The target is Fis, a DNA-binding protein from Shewanella baltica. The site spans a mostly helical surface of hydrophobic and acidic side chains, together with the protein's C-terminal end.

Target sequence: MFDQTTNTEVHQLTVGKIETANGTIKPQLLRDAVKRAVTNFFAQLDGQEAQEVYEMVLSEVEAPLLDIIMQHTRGNQTRAANMLGINRGTLRKKLKKYGMN

Starting binder, an 83-residue minibinder: SFREEYRRLKERIAEIDLSSREAFESLIESIHERYKNGDREEQRGYASLYRALGRKYEKAGPEYAYYINRAVFMANYIERKLQ

The binder's helix 4 supplies most of the starting interface, reaching from Fis Phe41 to Met100, with help from the preceding loop and helix 2. Each mutant is compared with the baseline, the best design so far. All structures and outcomes are computed rather than measured, and may be mistaken.

## Mutant 1

With lysine 36 to arginine, proline 62 to aspartate, alanine 65 to glutamate and tyrosine 66 to phenylalanine, the binder is predicted to hold the target less firmly. No reliable pose emerges. The binder's Pro62 and Ala65 normally rest on Fis Leu45 and Phe41, where acids would plausibly be unwelcome, though no single mutation can be blamed.

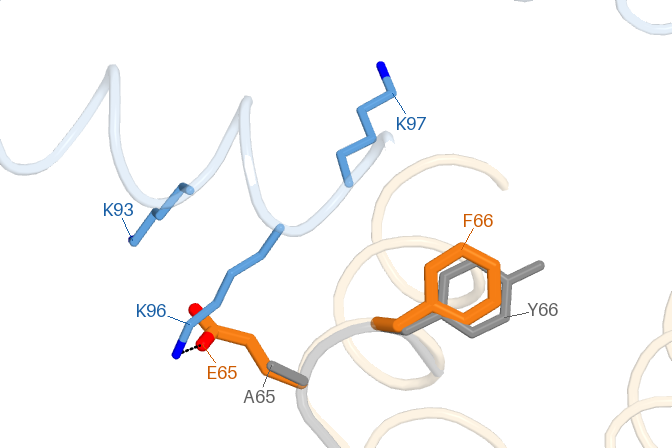
Tyrosine 66 to phenylalanine and alanine 65 to glutamate (old side chains gray, new orange), with the old binder overlaid on the new pose by Fis Lys93, Lys96 and Lys97 (blue). Here and below, any dashes link polar atoms that lie close in one sampled model; some don't hold up in repeat predictions, and the text doesn't count them.

## Mutant 2

Arginine 21 to histidine and histidine 32 to leucine: a worse predicted binder. In the baseline, Arg21 forms salt bridges with Fis Glu52 and Glu55, and the binder's His32 hydrogen-bonds to Fis Asn101. Histidine is mostly uncharged and leucine's side chain cannot hydrogen-bond, which may explain why the pose becomes uncertain.

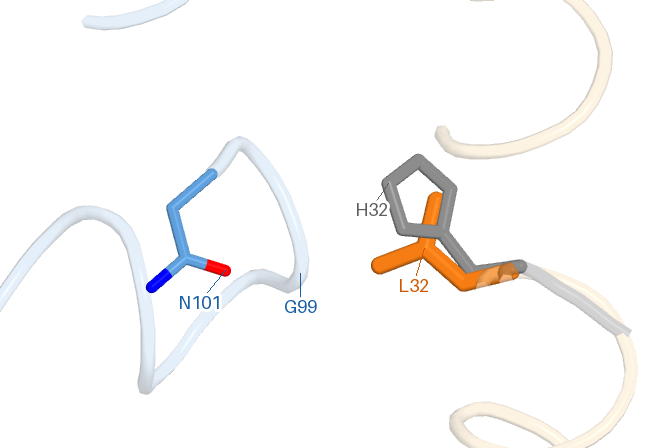
Histidine 32 to leucine by Fis Gly99 and Asn101, with the old binder overlaid on the new pose.

## Mutant 3

If I had to sum up the prediction for glutamate 63 to arginine in a word, it'd be better. Both loop residues make the same backbone hydrogen bond to Fis Gln51, so direct contacts don't explain it. Perhaps removing a negative charge suits this acidic region. This becomes the baseline.

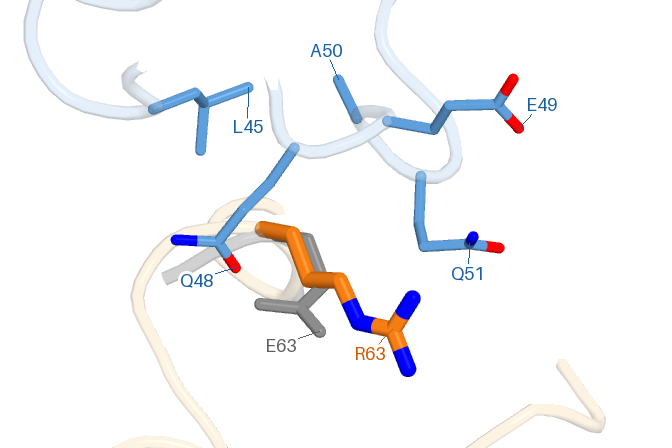
Glutamate 63 to arginine, by Fis Gln48, Glu49 and Gln51.

## Mutant 4

With lysine 36 to serine, proline 62 to tyrosine, alanine 65 to phenylalanine and asparagine 69 to isoleucine, the modelled grip weakens. Both new rings reach Fis Phe41, but isoleucine replaces a hydrogen bond to Fis Glu60 with simple packing. Covering a carboxylate without giving it a partner could outweigh the added hydrophobic contact.

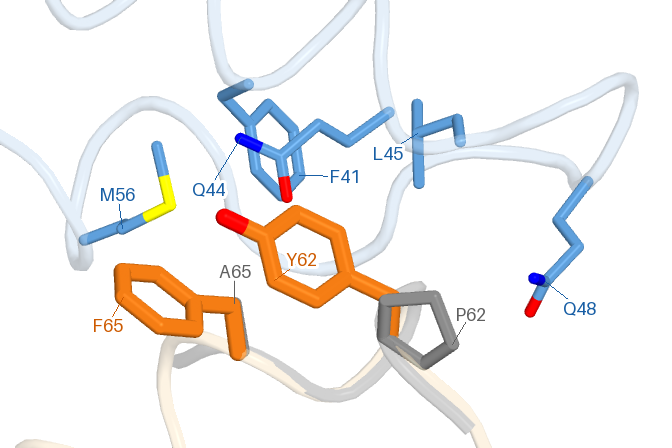
Proline 62 to tyrosine and alanine 65 to phenylalanine, by Fis Phe41, Gln44 and Met56.

## Mutant 5

Isoleucine 28 to methionine and glutamate 79 to leucine: a slightly better predicted binder. Neither position steadily touches Fis before or after, and some contacts elsewhere fade, so the interface offers no explanation. Both mutations are carried forward.

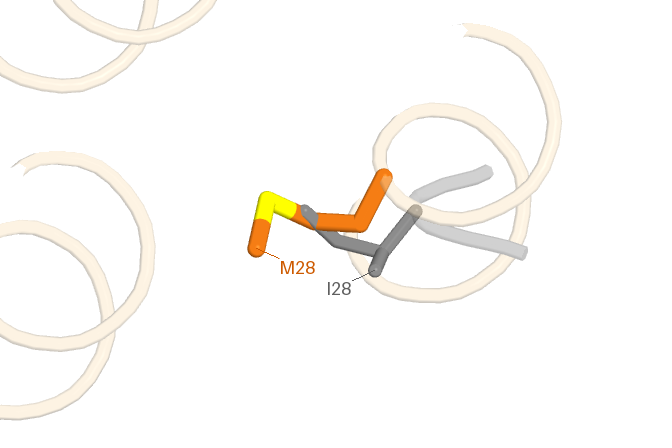
Isoleucine 28 to methionine, with no target residue close enough to draw.

## Mutant 6

For glutamate 29 to aspartate, phenylalanine 73 to glutamine, asparagine 76 to aspartate and arginine 80 to glutamate, the prediction in a word is worse. The shorter acid at 29 loses its salt bridge to Fis Lys96, and position 80 now confronts its former partner, Fis Asp67, with a like charge. I suspect these broken pairs.

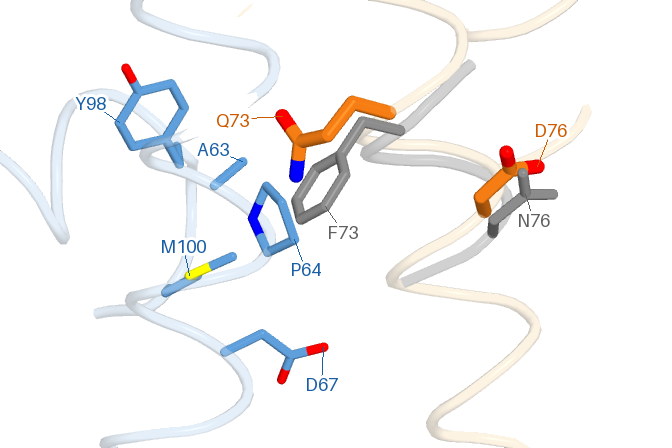
Phenylalanine 73 to glutamine and asparagine 76 to aspartate, by Fis Ala63, Asp67 and Met100.

## Mutant 7

With arginine 21 to asparagine, the binder is expected to hold Fis less firmly. Arginine lies against Fis Glu52 and pairs with its charge, whereas the short, neutral asparagine only grazes it. Reach and positive charge seem to matter here.

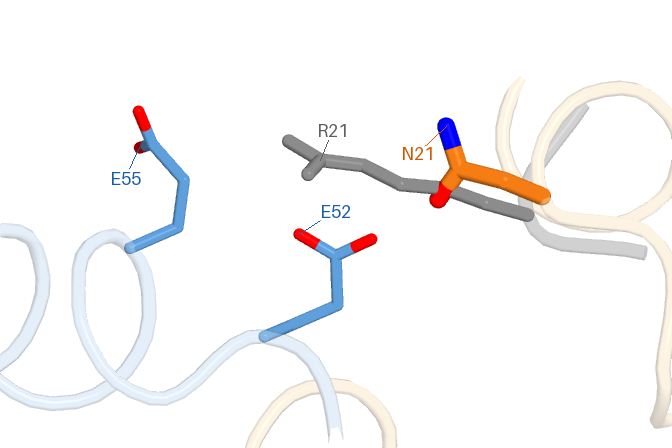
Arginine 21 to asparagine, by Fis Glu52 and Glu55.

## Mutant 8

Proline 62 to threonine and tyrosine 64 to histidine: a worse binder, as modelled. Threonine gains a hydrogen bond to Fis Gln48, and either ring at 64 merely brushes Fis Gln51. Some packing against Fis Glu52 and Glu60 disappears elsewhere, perhaps because the loop sits differently without its rigid proline.

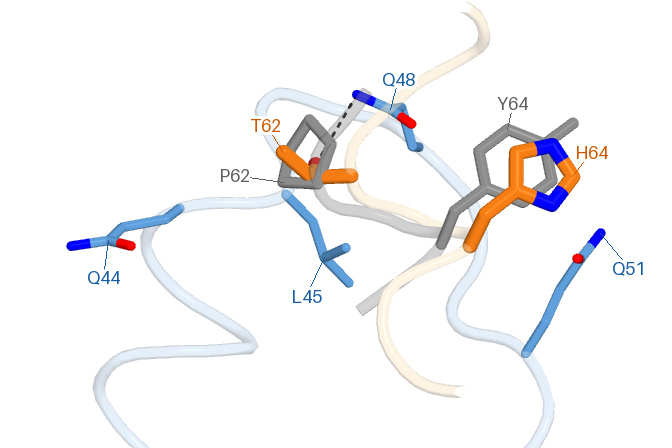
Proline 62 to threonine and tyrosine 64 to histidine, by Fis Gln48 and Gln51.

## Mutant 9

If I had to sum up phenylalanine 73 to glutamine alone, I'd call the prediction neutral. Glutamine stays against Fis Ala63 and trades Fis Met100 for Tyr98, whose backbone it hydrogen-bonds. The polar bond may repay the lost ring packing. The baseline keeps phenylalanine.

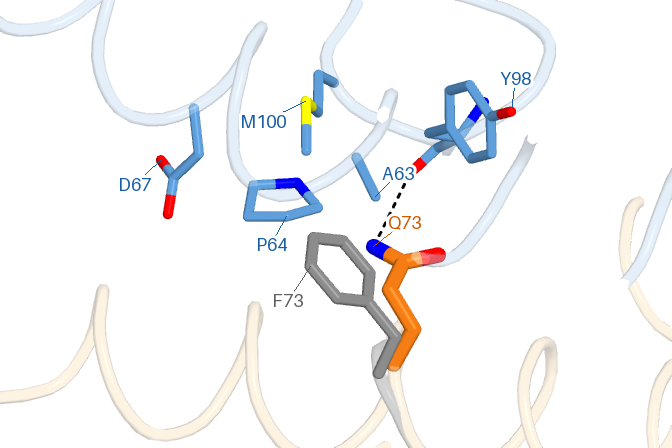
Phenylalanine 73 to glutamine, by Fis Ala63, Tyr98 and Met100.

## Mutant 10

With methionine 28 to isoleucine, arginine 51 to glutamate, tyrosine 67 to arginine and phenylalanine 73 to methionine, the predicted hold is about as firm. The new Arg67 forms a salt bridge with Fis Glu52, but the binder's Arg21 stops packing there. Position 73 shifts from Fis Ala63 and Met100 to Ser59 and Glu60. Gains and losses may cancel, and nothing is kept.

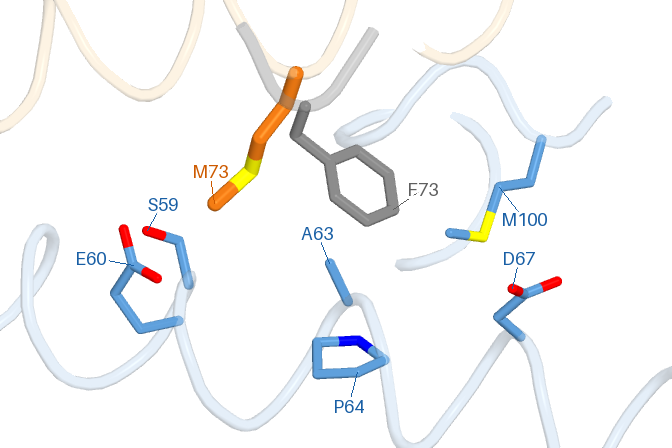
Phenylalanine 73 to methionine, by Fis Ser59, Glu60 and Ala63.

## Mutant 11

Tyrosine 66 to glutamate and arginine 70 to isoleucine: a far worse predicted binder, without a dependable pose. The tyrosine normally lies across Fis Glu52, Glu55 and Met56, where another acid would likely be repelled. Isoleucine also cannot reproduce arginine's hydrogen bond to the backbone of Fis Lys97.

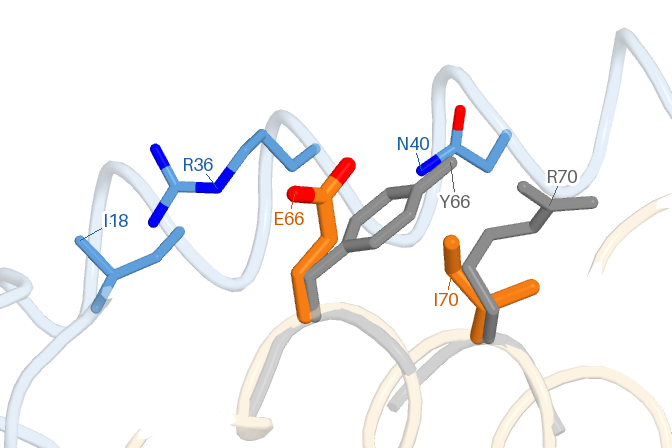
Tyrosine 66 to glutamate and arginine 70 to isoleucine by Fis Ile18, Arg36 and Asn40, with the old binder overlaid on the new pose.

## Mutant 12

Summing up histidine 32 to asparagine, proline 62 to aspartate, tyrosine 67 to arginine and arginine 70 to glutamine, the prediction is far worse. The pose is too uncertain to read. The binder's His32 and Arg70 both hydrogen-bond to the target's C-terminal end in the baseline, so changing them together may release it.

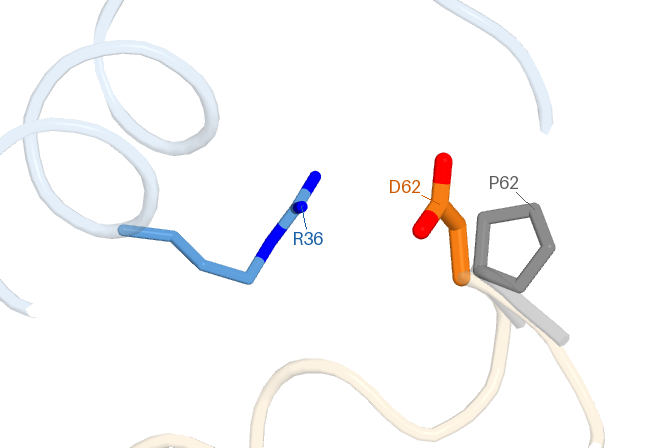
Proline 62 to aspartate by Fis Arg36, with the old binder overlaid on the new pose.

## Mutant 13

With arginine 21 to lysine, the modelled binder holds about as firmly. Lysine preserves both the packing and the salt bridge with Fis Glu52, consistent with a need for a long, positive side chain. The baseline stays as it is.

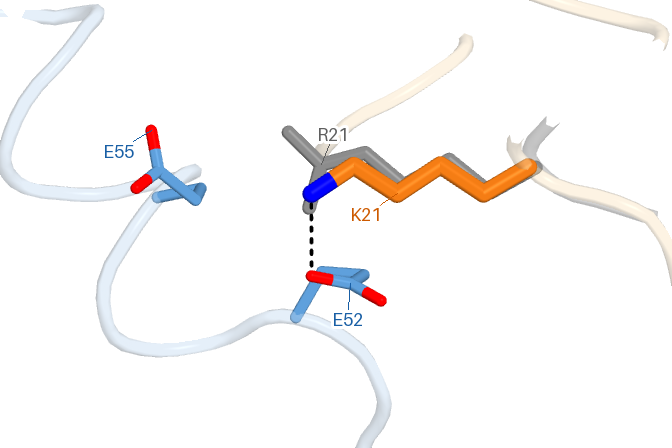
Arginine 21 to lysine, by Fis Glu52 and Glu55.

## Mutant 14

Alanine 65 to glutamate: a worse predicted binder. Alanine touches Fis Phe41, and glutamate reaches Fis Met56 as well. Both partners are hydrophobic, so the carboxylate probably sheds water without gaining a polar partner in return.

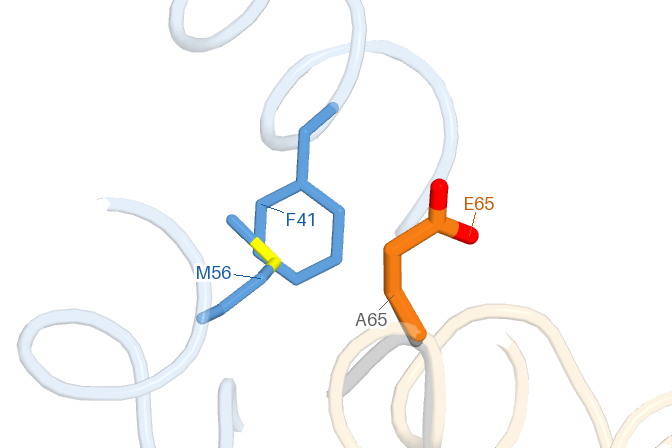
Alanine 65 to glutamate, by Fis Phe41 and Met56.

## Mutant 15

My word for the computed effect of methionine 74 to serine is neutral. Methionine rests on Fis Gly99, while serine only skims Fis Tyr98, suggesting that methionine's packing contributes little. Serine is not kept.

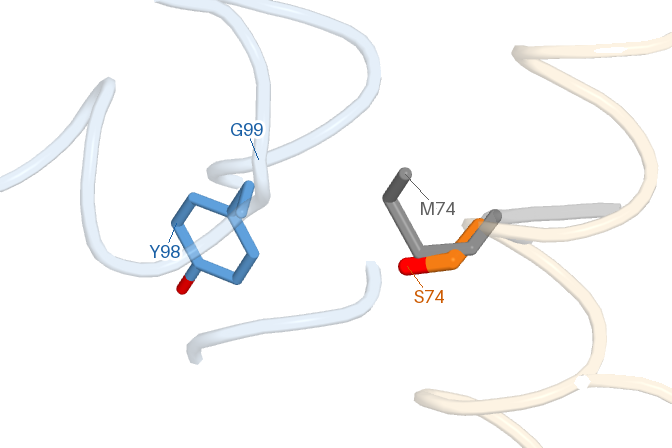
Methionine 74 to serine, by Fis Tyr98 and Gly99.

## Mutant 16

With arginine 63 to glutamine, the predicted grip is about the same. Both lie against Fis Gln48, and glutamine adds Fis Gln51. The earlier gain here may therefore owe more to losing glutamate than to adding positive charge. Arginine stays.

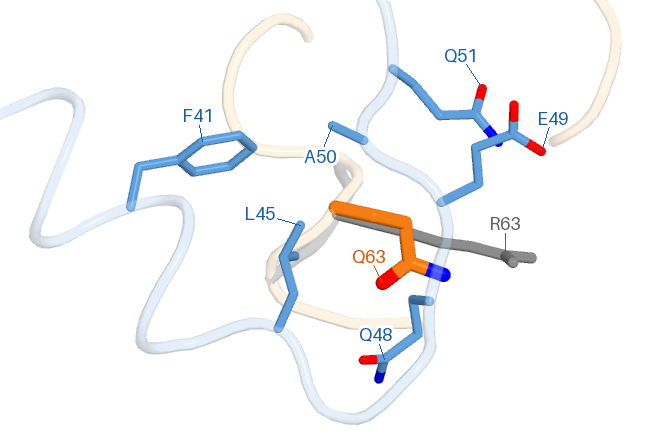
Arginine 63 to glutamine, by Fis Gln48, Glu49 and Gln51.

## Mutant 17

Arginine 8 to glutamate, glutamate 15 to alanine, phenylalanine 73 to glutamine and methionine 74 to arginine: a slightly better predicted binder. Positions 8 and 15 make no steady contact, and the glutamine again bonds to the backbone of Fis Tyr98. Where methionine simply rests on Fis Gly99, arginine also hydrogen-bonds to the backbone of Fis Lys96, Lys97 and Tyr98.

A target helix ends here, and the free carbonyls at such an end generally welcome a positive donor. That is a plausible reason, although the arginine is not tested alone. All four mutations enter the baseline.

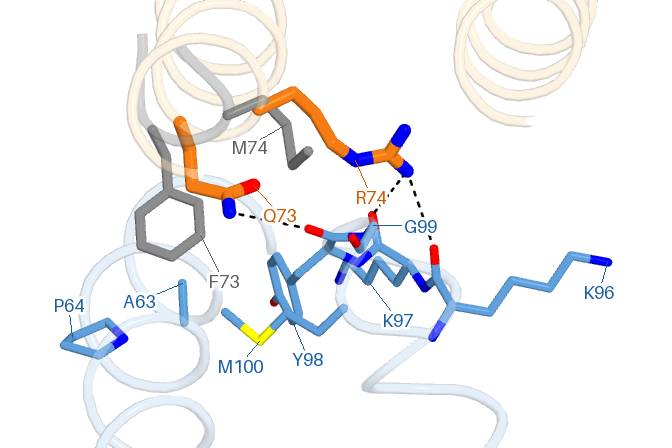
Phenylalanine 73 to glutamine and methionine 74 to arginine, by Fis Ala63 and Lys96 through Met100.

## Mutant 18

If I had to sum up alanine 15 to glutamate, arginine 51 to leucine, arginine 63 to glutamine and arginine 74 to methionine, I'd call the prediction far worse. Methionine forfeits the backbone bonds, while position 63 still bonds to Fis Gln48 and the other two make no steady contact. Losing Arg74 is my main suspect, but the drop exceeds the previous gain, so other mutations may contribute.

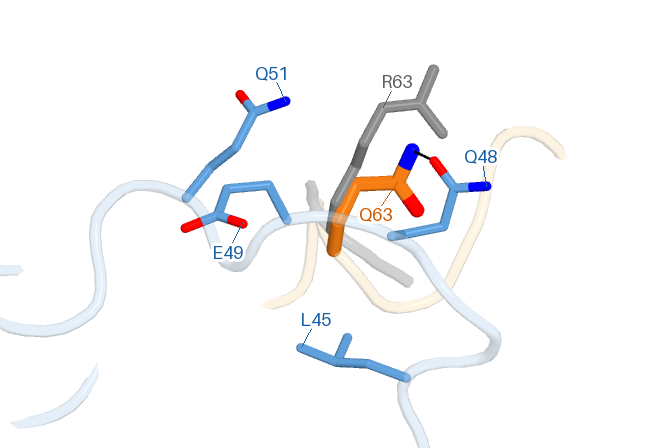
Arginine 63 to glutamine, by Fis Leu45, Gln48 and Gln51.

## Mutant 19

With arginine 21 to lysine on the current baseline, the binder is predicted to hold slightly more firmly. Packing and the salt bridge with Fis Glu52 persist, so the contacts don't show why a previously neutral swap now helps. Lysine is kept.

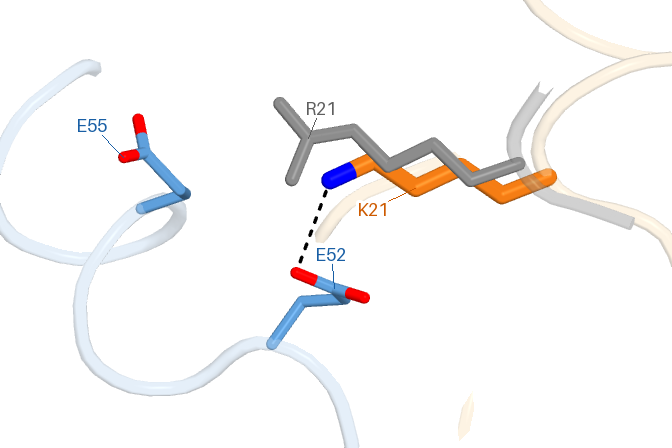
Arginine 21 to lysine, beside Fis Glu52 and Glu55.

## The final design

The best design overall is mutant 19: SFREEYRELKERIAAIDLSSKEAFESLMESIHERYKNGDREEQRGYASLYRALGRKYEKAGPRYAYYINRAVQRANYILRKLQ

It carries Glu8, Ala15, Lys21, Met28, Arg63, Gln73, Arg74 and Leu79. It is predicted to be a far better binder than the start, with moderate confidence in the modelled interface.

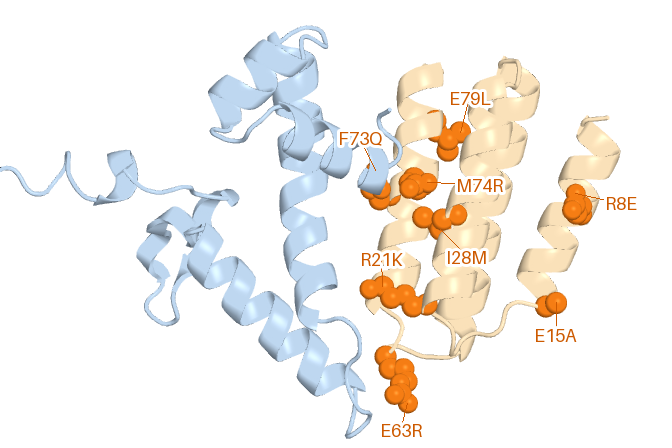
The final complex, with Fis pale blue, the binder pale orange and side chains that differ from the start as orange spheres.

## What Fis wants

The predictions favor positive side chains opposite the target's acids: lysine or arginine at binder position 21 for Fis Glu52 and, on less direct evidence, arginine at 80 for Fis Asp67. The binder's Pro62, Ala65 and Tyr66 cover Fis Leu45, Phe41 and Met56, respectively, while asparagine at 69 gives Fis Glu60 a polar partner. At the target's C-terminal end, the favored design uses hydrogen bonds from histidine at 32, glutamine at 73 and arginine at 74, though phenylalanine at 73 does about as well when compared alone.

The predictions argue against acids at binder positions 63 and 65, and probably at 62, 66 and 80, where they appear only alongside other mutations. They also disfavor a short, neutral residue at 21, and combinations that strip hydrogen-bond partners from the target's C-terminal end.